Q: What surface of the target does this minibinder cover? The target is the ribosomal processing cysteine protease Prp from Tissierella.

Target sequence: MIKIKLFSDSLGNIKSYDIKGHANFAPFGEDIVCAAISVLSQTTLMGLVEVLQLQRNEIFYKIDEDTGYLNVELKNVKNERVLEKTQILLQTFKLGIESIRENYPGNVKIEYRRCDR

Starting binder: GKKKSKREKAKELAKELMDLMVEFVEAAENGEDAKDFEKFVKSSKFLKVLKDLLDTFKYDKDNPDDDDDADAVAAFIKDLSAMFQERLGRRLRQ

Computed backbone of the complex, before any changes:
């Protein structure tokens, strides 16, 4: 079971995501679900850092490969156009993990949380 | 090529997903309306490529060659993790 949390503000902007439970190799179908989520989640982070060039004060992330944990948080993104561009990546990520869940409902749990900011 | 391994096919599909996500950002930077991004993503081949990736290692009960498939998935996941960590490490340290 891979657990994904999406944190959105009152405007619907995704501000953070975390992923738990895709540590190391799982047997059979769980392996490929983990790989697909890893592609989406790490590509999203790469897009935020490399393509949108978010600065160190605009993004936080933590990766723990031993536990299969990834957390990414937007911080202090003040430029509204930059924030809109982050949503291209983050909303695409959401669509992707929802598609995976639709095909593998027993392997993926998505929690939709509200952040205060 | 005719004899691509499951591992090689998965790597190509993963790269295609990465390229598509970058293209979505580049389209937004070139003035495309972000308000229609969901329709744009759904009209692209993004979800199809994602499904093809999921299907690449699907267990085939009629051909249970578990060792080959499991080894291929494991190798793919290692390749993917190494590639992302190398790129992220280089970019964030700058």
């Amino acid at each position: 079971m891979i657990k994904i949390k999406l944190f959105s503000d009152s405007l619907g902007n995704i501000k953070s995501y975390d992923i738990k439970g895709h540590a190391n190799f799982a047997p059979f179908g769980e392996d490929i679900v983990c790989a697909a989520i890893s592609v989406l989640s790490q590509t999203t982070l790469m897009g935020l850092v490399e393509v949108l060039q978010l600065q160190r004060n605009e993004i936080f992330y933590k990766i723990d490969e031993d536990t299969g944990y990834l957390n990414v948080e937007l911080k202090n993104v003040k430029n509204e156009r930059v924030l809109e561009k982050t949503q291209i990546l983050l909303q695409t990520f959401k669509l992707g993990i929802e598609s995976i869940r639709e095909n593998y409902p027993g392997n993926v749990k998505i929690e939709y949380r509200r952040c205060d900011r | 090529g005719k004899k691509k391994s499951k591992r090689e096919k998965a790597k190509e599909l993963a790269k295609e997903l990465m390229d598509l996500m970058v293209e979505f950002v580049e389209a937004a930077e070139n003035g495309e309306d972000a308000k229609d991004f969901e329709k744009f993503v759904k009209s692209s081949k993004f979800l199809k490529v994602l499904k093809d990736l999921l299907d690449t290692f699907k267990y085939d009960k009629d051909n249970p060659d578990d060792d080959d498939d499991a080894d291929a998935v494991a190798a793919f996941i290692k390749d993917l993790s190494a590639m992302f960590q190398e790129r992220l490490g280089r970019r964030l340290r700058q």

A: It covers a largely nonpolar face, formed mainly by the target's helical stretches from Asp31 to Leu52 and from Lys85 to Ile100. Four binder helices lie against it. All structures and effects described here come from computer models, with no experimental test behind them.

Q: What happens with Ile77Trp and Leu92Thr in the binder?

A: Both sit in helix 4. Ile77 touches the target's Ala35, while Leu92 meets its Val49 and Tyr61 and forms a backbone hydrogen bond with Arg56. Computed binding goes down, and the mutant has no reliable placement on the target. Tryptophan may be too bulky, or threonine too small and polar, but their effects cannot be separated. The starting design remains the template, the best so far and the basis for the next mutant.

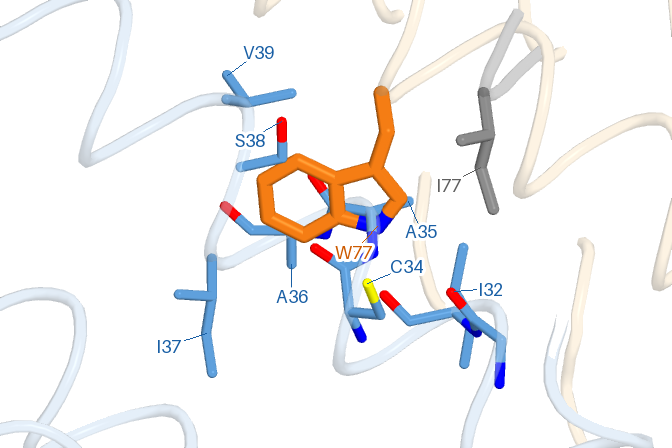
Ile77Trp, laid onto the earlier design's pose near target Cys34, Ala35 and Ser38, with the old side chain gray, the new one orange and target residues blue. The close-ups each come from a single predicted structure, whose polar contacts are dashed; the text follows the consensus of the predictions, so the two can differ.

Q: And Leu54Met, in helix 3?

A: Leu54 rests against the target's Ile100 and Tyr104. Predicted affinity rises. Methionine keeps those partners and also reaches Ile32 and Ala36, probably because its longer, flexible chain can bridge the target's two helical stretches. This mutant becomes the template.

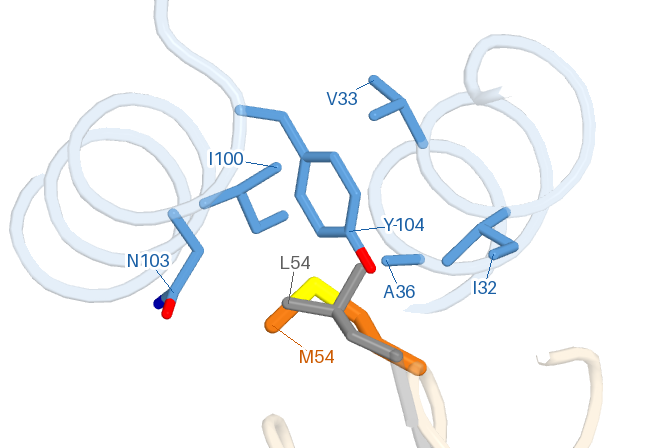
Leu54Met with target Ile32, Ala36, Ile100 and Tyr104.

Q: What does Phe37Ser do?

A: In helix 2, Phe37 covers the target's Ile88, Gln91 and Thr92. The replacement is predicted to weaken binding. Serine still touches Gln91 and hydrogen-bonds to Thr92 and the Ile88 backbone, but these bonds apparently cannot repay the loss of a broad nonpolar ring. Phe37 stays.

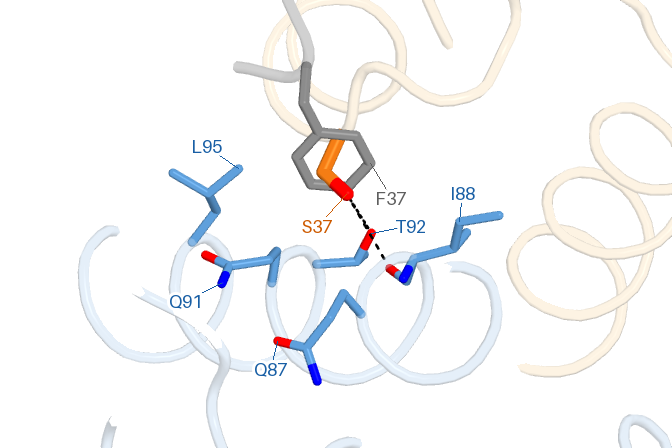
Phe37Ser with target Ile88, Gln91 and Thr92.

Q: How does Phe84Tyr fare?

A: This helix 4 ring lies against the target's Gln42, Thr43 and Met46. With tyrosine, computed binding goes up. The ring retains those neighbours and gains a hydrogen bond to Thr43, so the likely benefit is a polar bond added without sacrificing packing. Tyr84 joins the template.

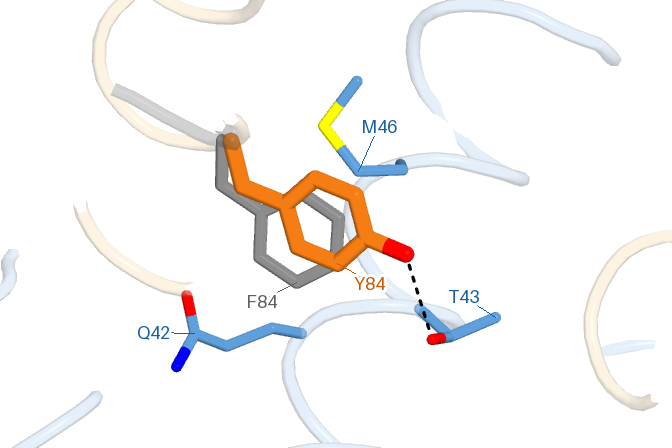
Phe84Tyr with target Gln42, Thr43 and Met46.

Q: Suppose Ile77Pro is combined with Tyr84Phe?

A: In the template, Ile77 contacts the target's Cys34 and Ala35, and Tyr84 has the Thr43 bond and ring contacts just described. Predicted affinity falls sharply, and no dependable complex emerges. Earlier designs accommodate Phe84, so suspicion rests mainly on proline, which lacks the backbone amide hydrogen a helix needs, although it is not tried alone. Neither replacement is kept.

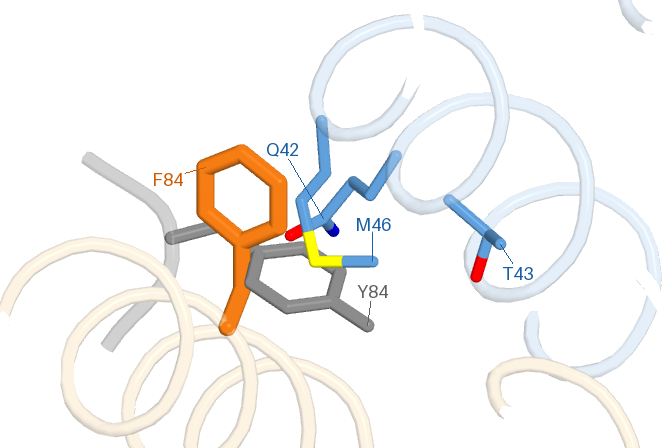
Tyr84Phe with target Gln42, Thr43 and Met46.

Q: What about Ile77Val?

A: This shortens the binder side chain beside the target's Cys34 and Ala35. Computed binding is about the same. Valine holds on to Ala35 but loses Cys34, suggesting that a compact branched residue suffices here. The template retains Ile77.

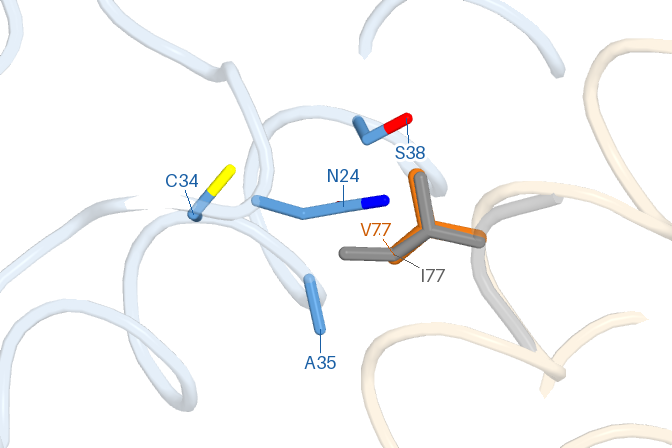
Ile77Val with target Cys34, Ala35 and Ser38.

Q: And Val22Ala together with Glu38Leu?

A: Val22, in helix 1, touches the target's Val51, and Glu38, in helix 2, touches its Leu95. Predicted affinity hardly moves. Alanine still reaches Val51, while leucine only grazes Gln91 and Leu95, perhaps burying too little surface to matter. The pair is set aside.

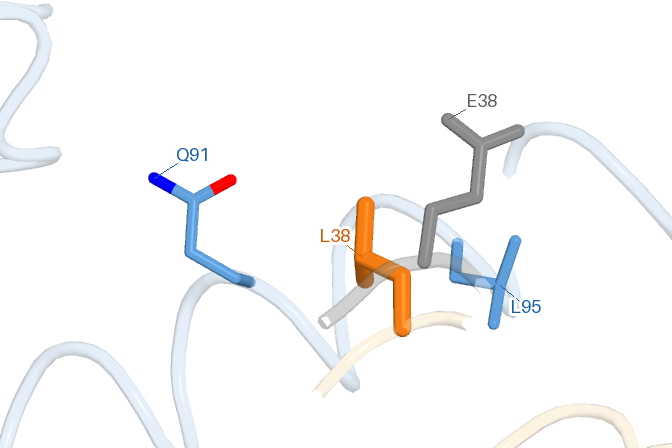
Glu38Leu with target Gln91 and Leu95.

Q: What follows from Met21Thr?

A: Met21 extends from helix 1 to the target's Thr43, Thr44, Leu89 and Thr92. Computed binding goes down. Threonine makes only faint contact with Thr43 and Leu89, and elsewhere the hydrogen bond from binder Ser81 to target Gln42 disappears. A short polar side chain probably leaves the space between the target's helices underfilled. Met21 remains.

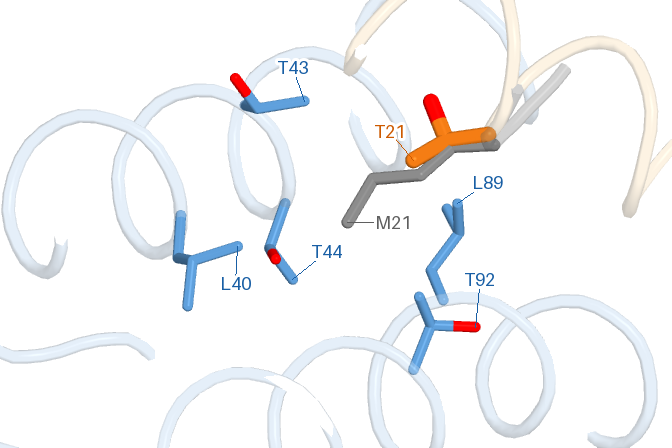
Met21Thr with target Thr43, Thr44, Leu89 and Thr92.

Q: How about Met54Phe?

A: Met54 sits among the target's Ile32, Ala36, Ile100 and Tyr104. The replacement is predicted to weaken binding greatly. Phenylalanine touches all of these and Val33 too, so its contacts alone do not explain the drop. A rigid ring may fit poorly where methionine can bend. The template keeps Met54.

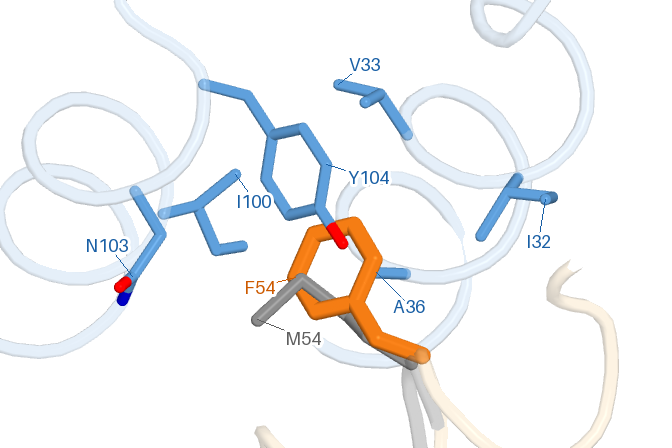
Met54Phe with target Ile32, Val33, Ala36, Ile100 and Tyr104.

Q: What do Ala34Leu and Ser81Thr do together?

A: The binder's Ala34 is in a loop with no lasting target contact, and its Ser81, in helix 4, hydrogen-bonds to the target's Gln42. The pair is predicted to strengthen binding. Leu34 brushes Ile88, while Thr81 preserves the Gln42 bond and also leans against Glu65. Extra packing at either site could be responsible, so neither gets sole credit. Both enter the template.

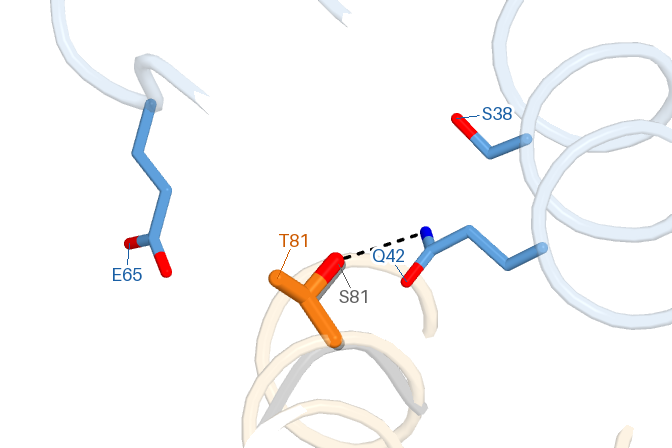
Ser81Thr with target Ser38, Gln42 and Glu65.

Q: And Asp71Gly?

A: Asp71 belongs to helix 4 and has no persistent partner on the target. Predicted affinity is essentially unchanged. Glycine finds no partner either, as fits a position outside the interface. Asp71 is retained.

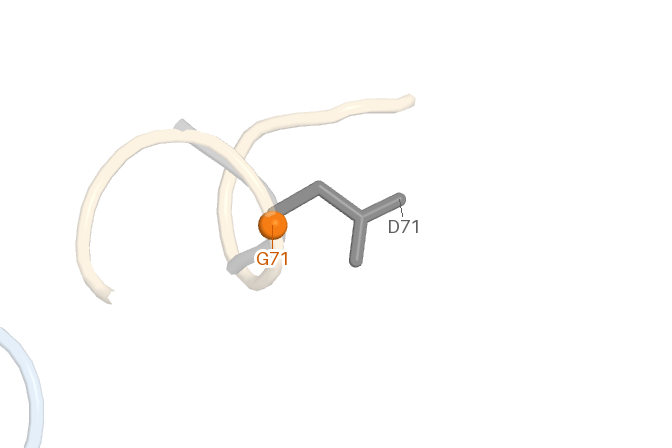
Asp71Gly, with no target residue near enough to draw.

Q: What is the effect of Leu53Val?

A: Leu53, in helix 3, contacts the target's Val39. Computed binding goes up. Valine touches Ala35 as well as Val39. Elsewhere, binder Leu17 gains target Leu40 and Thr43, while binder Leu50 and Met54 lose Ile100. The smaller side chain may let the helices settle into a better overall fit. Val53 is carried forward.

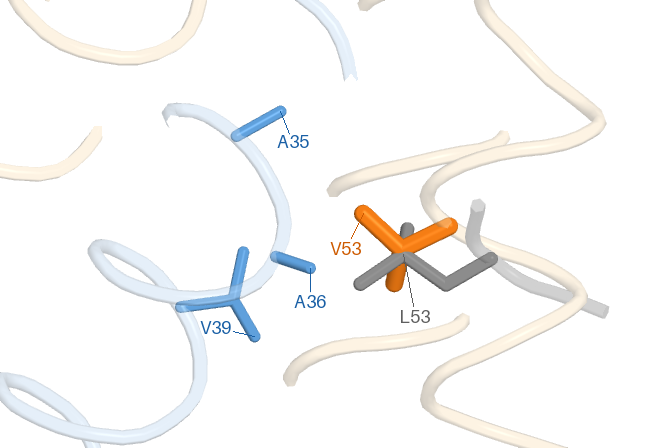
Leu53Val with target Ala35, Ala36 and Val39.

Q: How does Phe57Tyr compare with that template?

A: Further along helix 3, Phe57 lies against the target's Ala35. Here predicted affinity falls. Tyrosine makes the same contact, leaving the cause unclear. Unlike Tyr84, it gains no hydrogen bond to the target, so its hydroxyl may shed water without compensation. Phe57 stays.

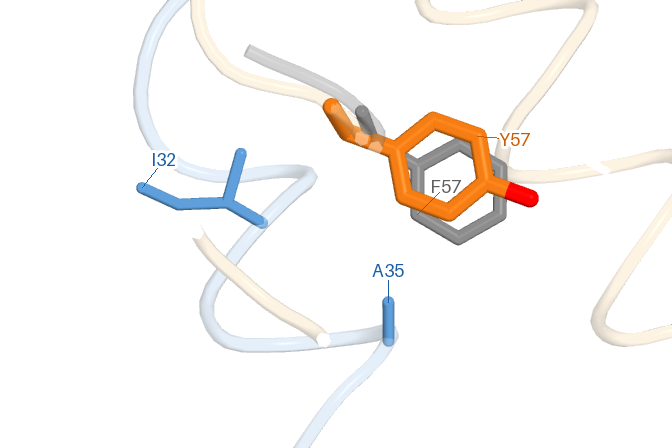
Phe57Tyr with target Ile32 and Ala35.

Q: What if Met18Leu accompanies Met21Leu?

A: From helix 1, Met18 meets the target's Thr43, Met46 and Gly47, and Met21 now meets Thr43, Thr44 and Leu89. Computed binding holds roughly level. Leu18 loses Gly47, and Leu21 trades Thr44 for Thr92. Leucine presumably supplies the nonpolar bulk that threonine lacks at position 21. The template keeps both methionines.

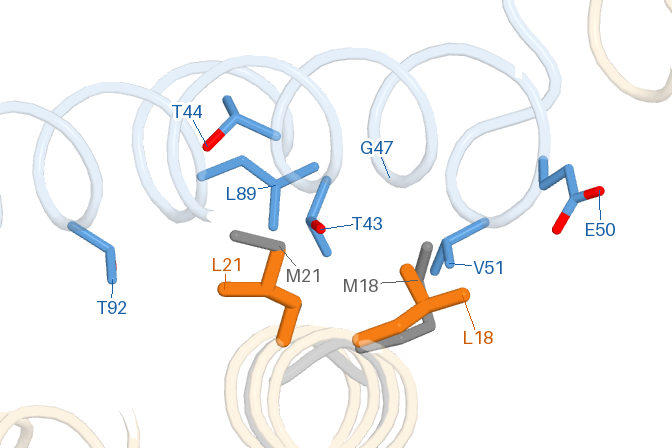
Met18Leu and Met21Leu with target Thr43, Thr44, Gly47, Leu89 and Thr92.

Q: And Leu50Arg?

A: Leu50, in helix 3, nestles against the target's Leu40 and Gly96. Predicted affinity falls steeply, and the mutant cannot be placed on the target with confidence. The likely problem is a long, charged side chain forced into a tight nonpolar site. Leu50 remains.

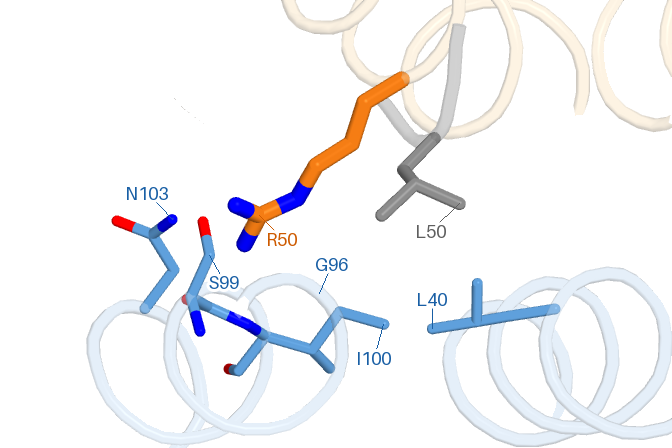
Leu50Arg, laid onto the earlier design's pose, with target Leu40, Gly96, Ser99 and Ile100.

Q: What does Glu38Leu do by itself?

A: The binder's Glu38 still touches the target's Leu95. There is little change in computed binding. Leucine contacts Gln91 and Leu95, but Leu95 also swaps binder partners, losing Phe37 and Val41 and gaining Lys42, Phe46 and Leu47. Packing seems to be redistributed with no net benefit, and Glu38 stays.

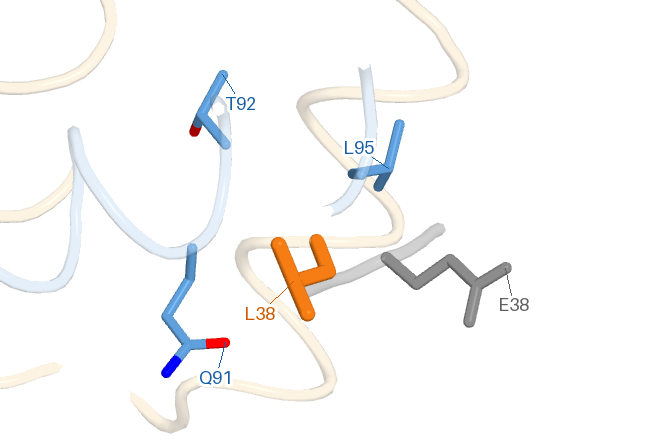
Glu38Leu with target Gln91, Thr92 and Leu95.

Q: And Met54Phe paired with Gln94Gly?

A: Met54 now touches the target's Ile32, Val33, Ala36 and Tyr104, while Gln94, at the binder's C-terminus, touches its Arg56. Together the replacements are predicted to weaken binding. Phenylalanine adds Ile100, glycine loses Arg56, and binder Leu17 lets go of target Leu40 and Thr43. The result agrees with the earlier setback for Phe54, though glycine may contribute. Neither is adopted.

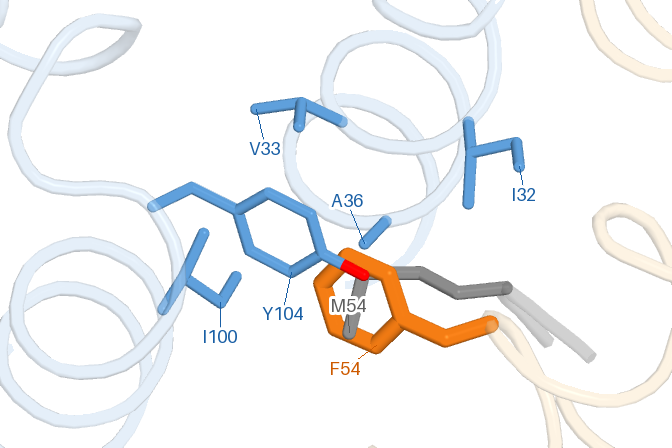
Met54Phe with target Ile32, Val33, Ala36, Ile100 and Tyr104.

Q: Which design is best overall?

A: It is the template carrying Ala34Leu, Leu53Val, Leu54Met, Ser81Thr and Phe84Tyr. Its predicted affinity is far above that of the starting design, and its interface is modelled with confidence.

Final binder: GKKKSKREKAKELAKELMDLMVEFVEAAENGEDLKDFEKFVKSSKFLKVLKDVMDTFKYDKDNPDDDDDADAVAAFIKDLTAMYQERLGRRLRQ

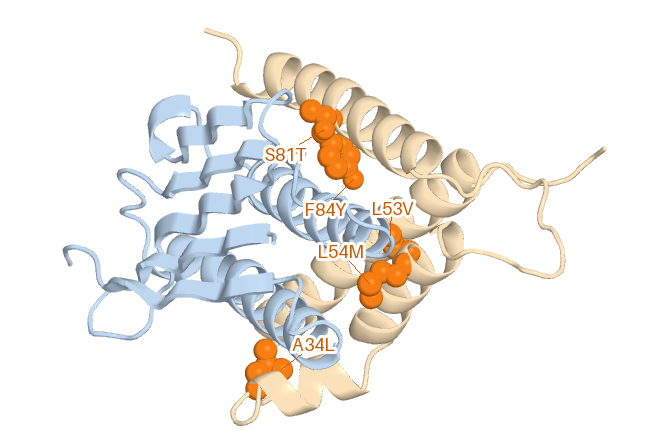
The final complex, with the target pale blue, the binder pale orange and side chains that differ from the start shown as orange spheres.

Q: So what does this target want from a binder?

A: The predictions favor nonpolar side chains sized to each site. On the binder, that means methionine or leucine at 18 and 21 near the target's Thr43, a ring at 37 over Ile88, and leucine at 50 against Leu40 and Gly96. They also favor compact valine at 53 beside Ala35 and Val39, flexible methionine at 54 between Ile32 and Tyr104, phenylalanine at 57, and isoleucine or valine at 77. The binder's Leu88 and Leu92 cover the target's Val49 and Tyr61, though neither is varied alone.

Polar groups appear to work best where they find a partner while preserving packing, as binder Tyr84 does with target Thr43. Binder Thr81, favored together with Leu34, likewise bonds to Gln42. Modelled salt bridges join binder Glu29 to target Lys85 and binder Arg87 to target Glu50, but their worth is not probed.

The predictions argue against small polar residues at binder positions 21 and 37, arginine at 50, phenylalanine at 54 and tyrosine at 57. Tryptophan and proline at 77 are also suspect, although each appears only alongside another replacement.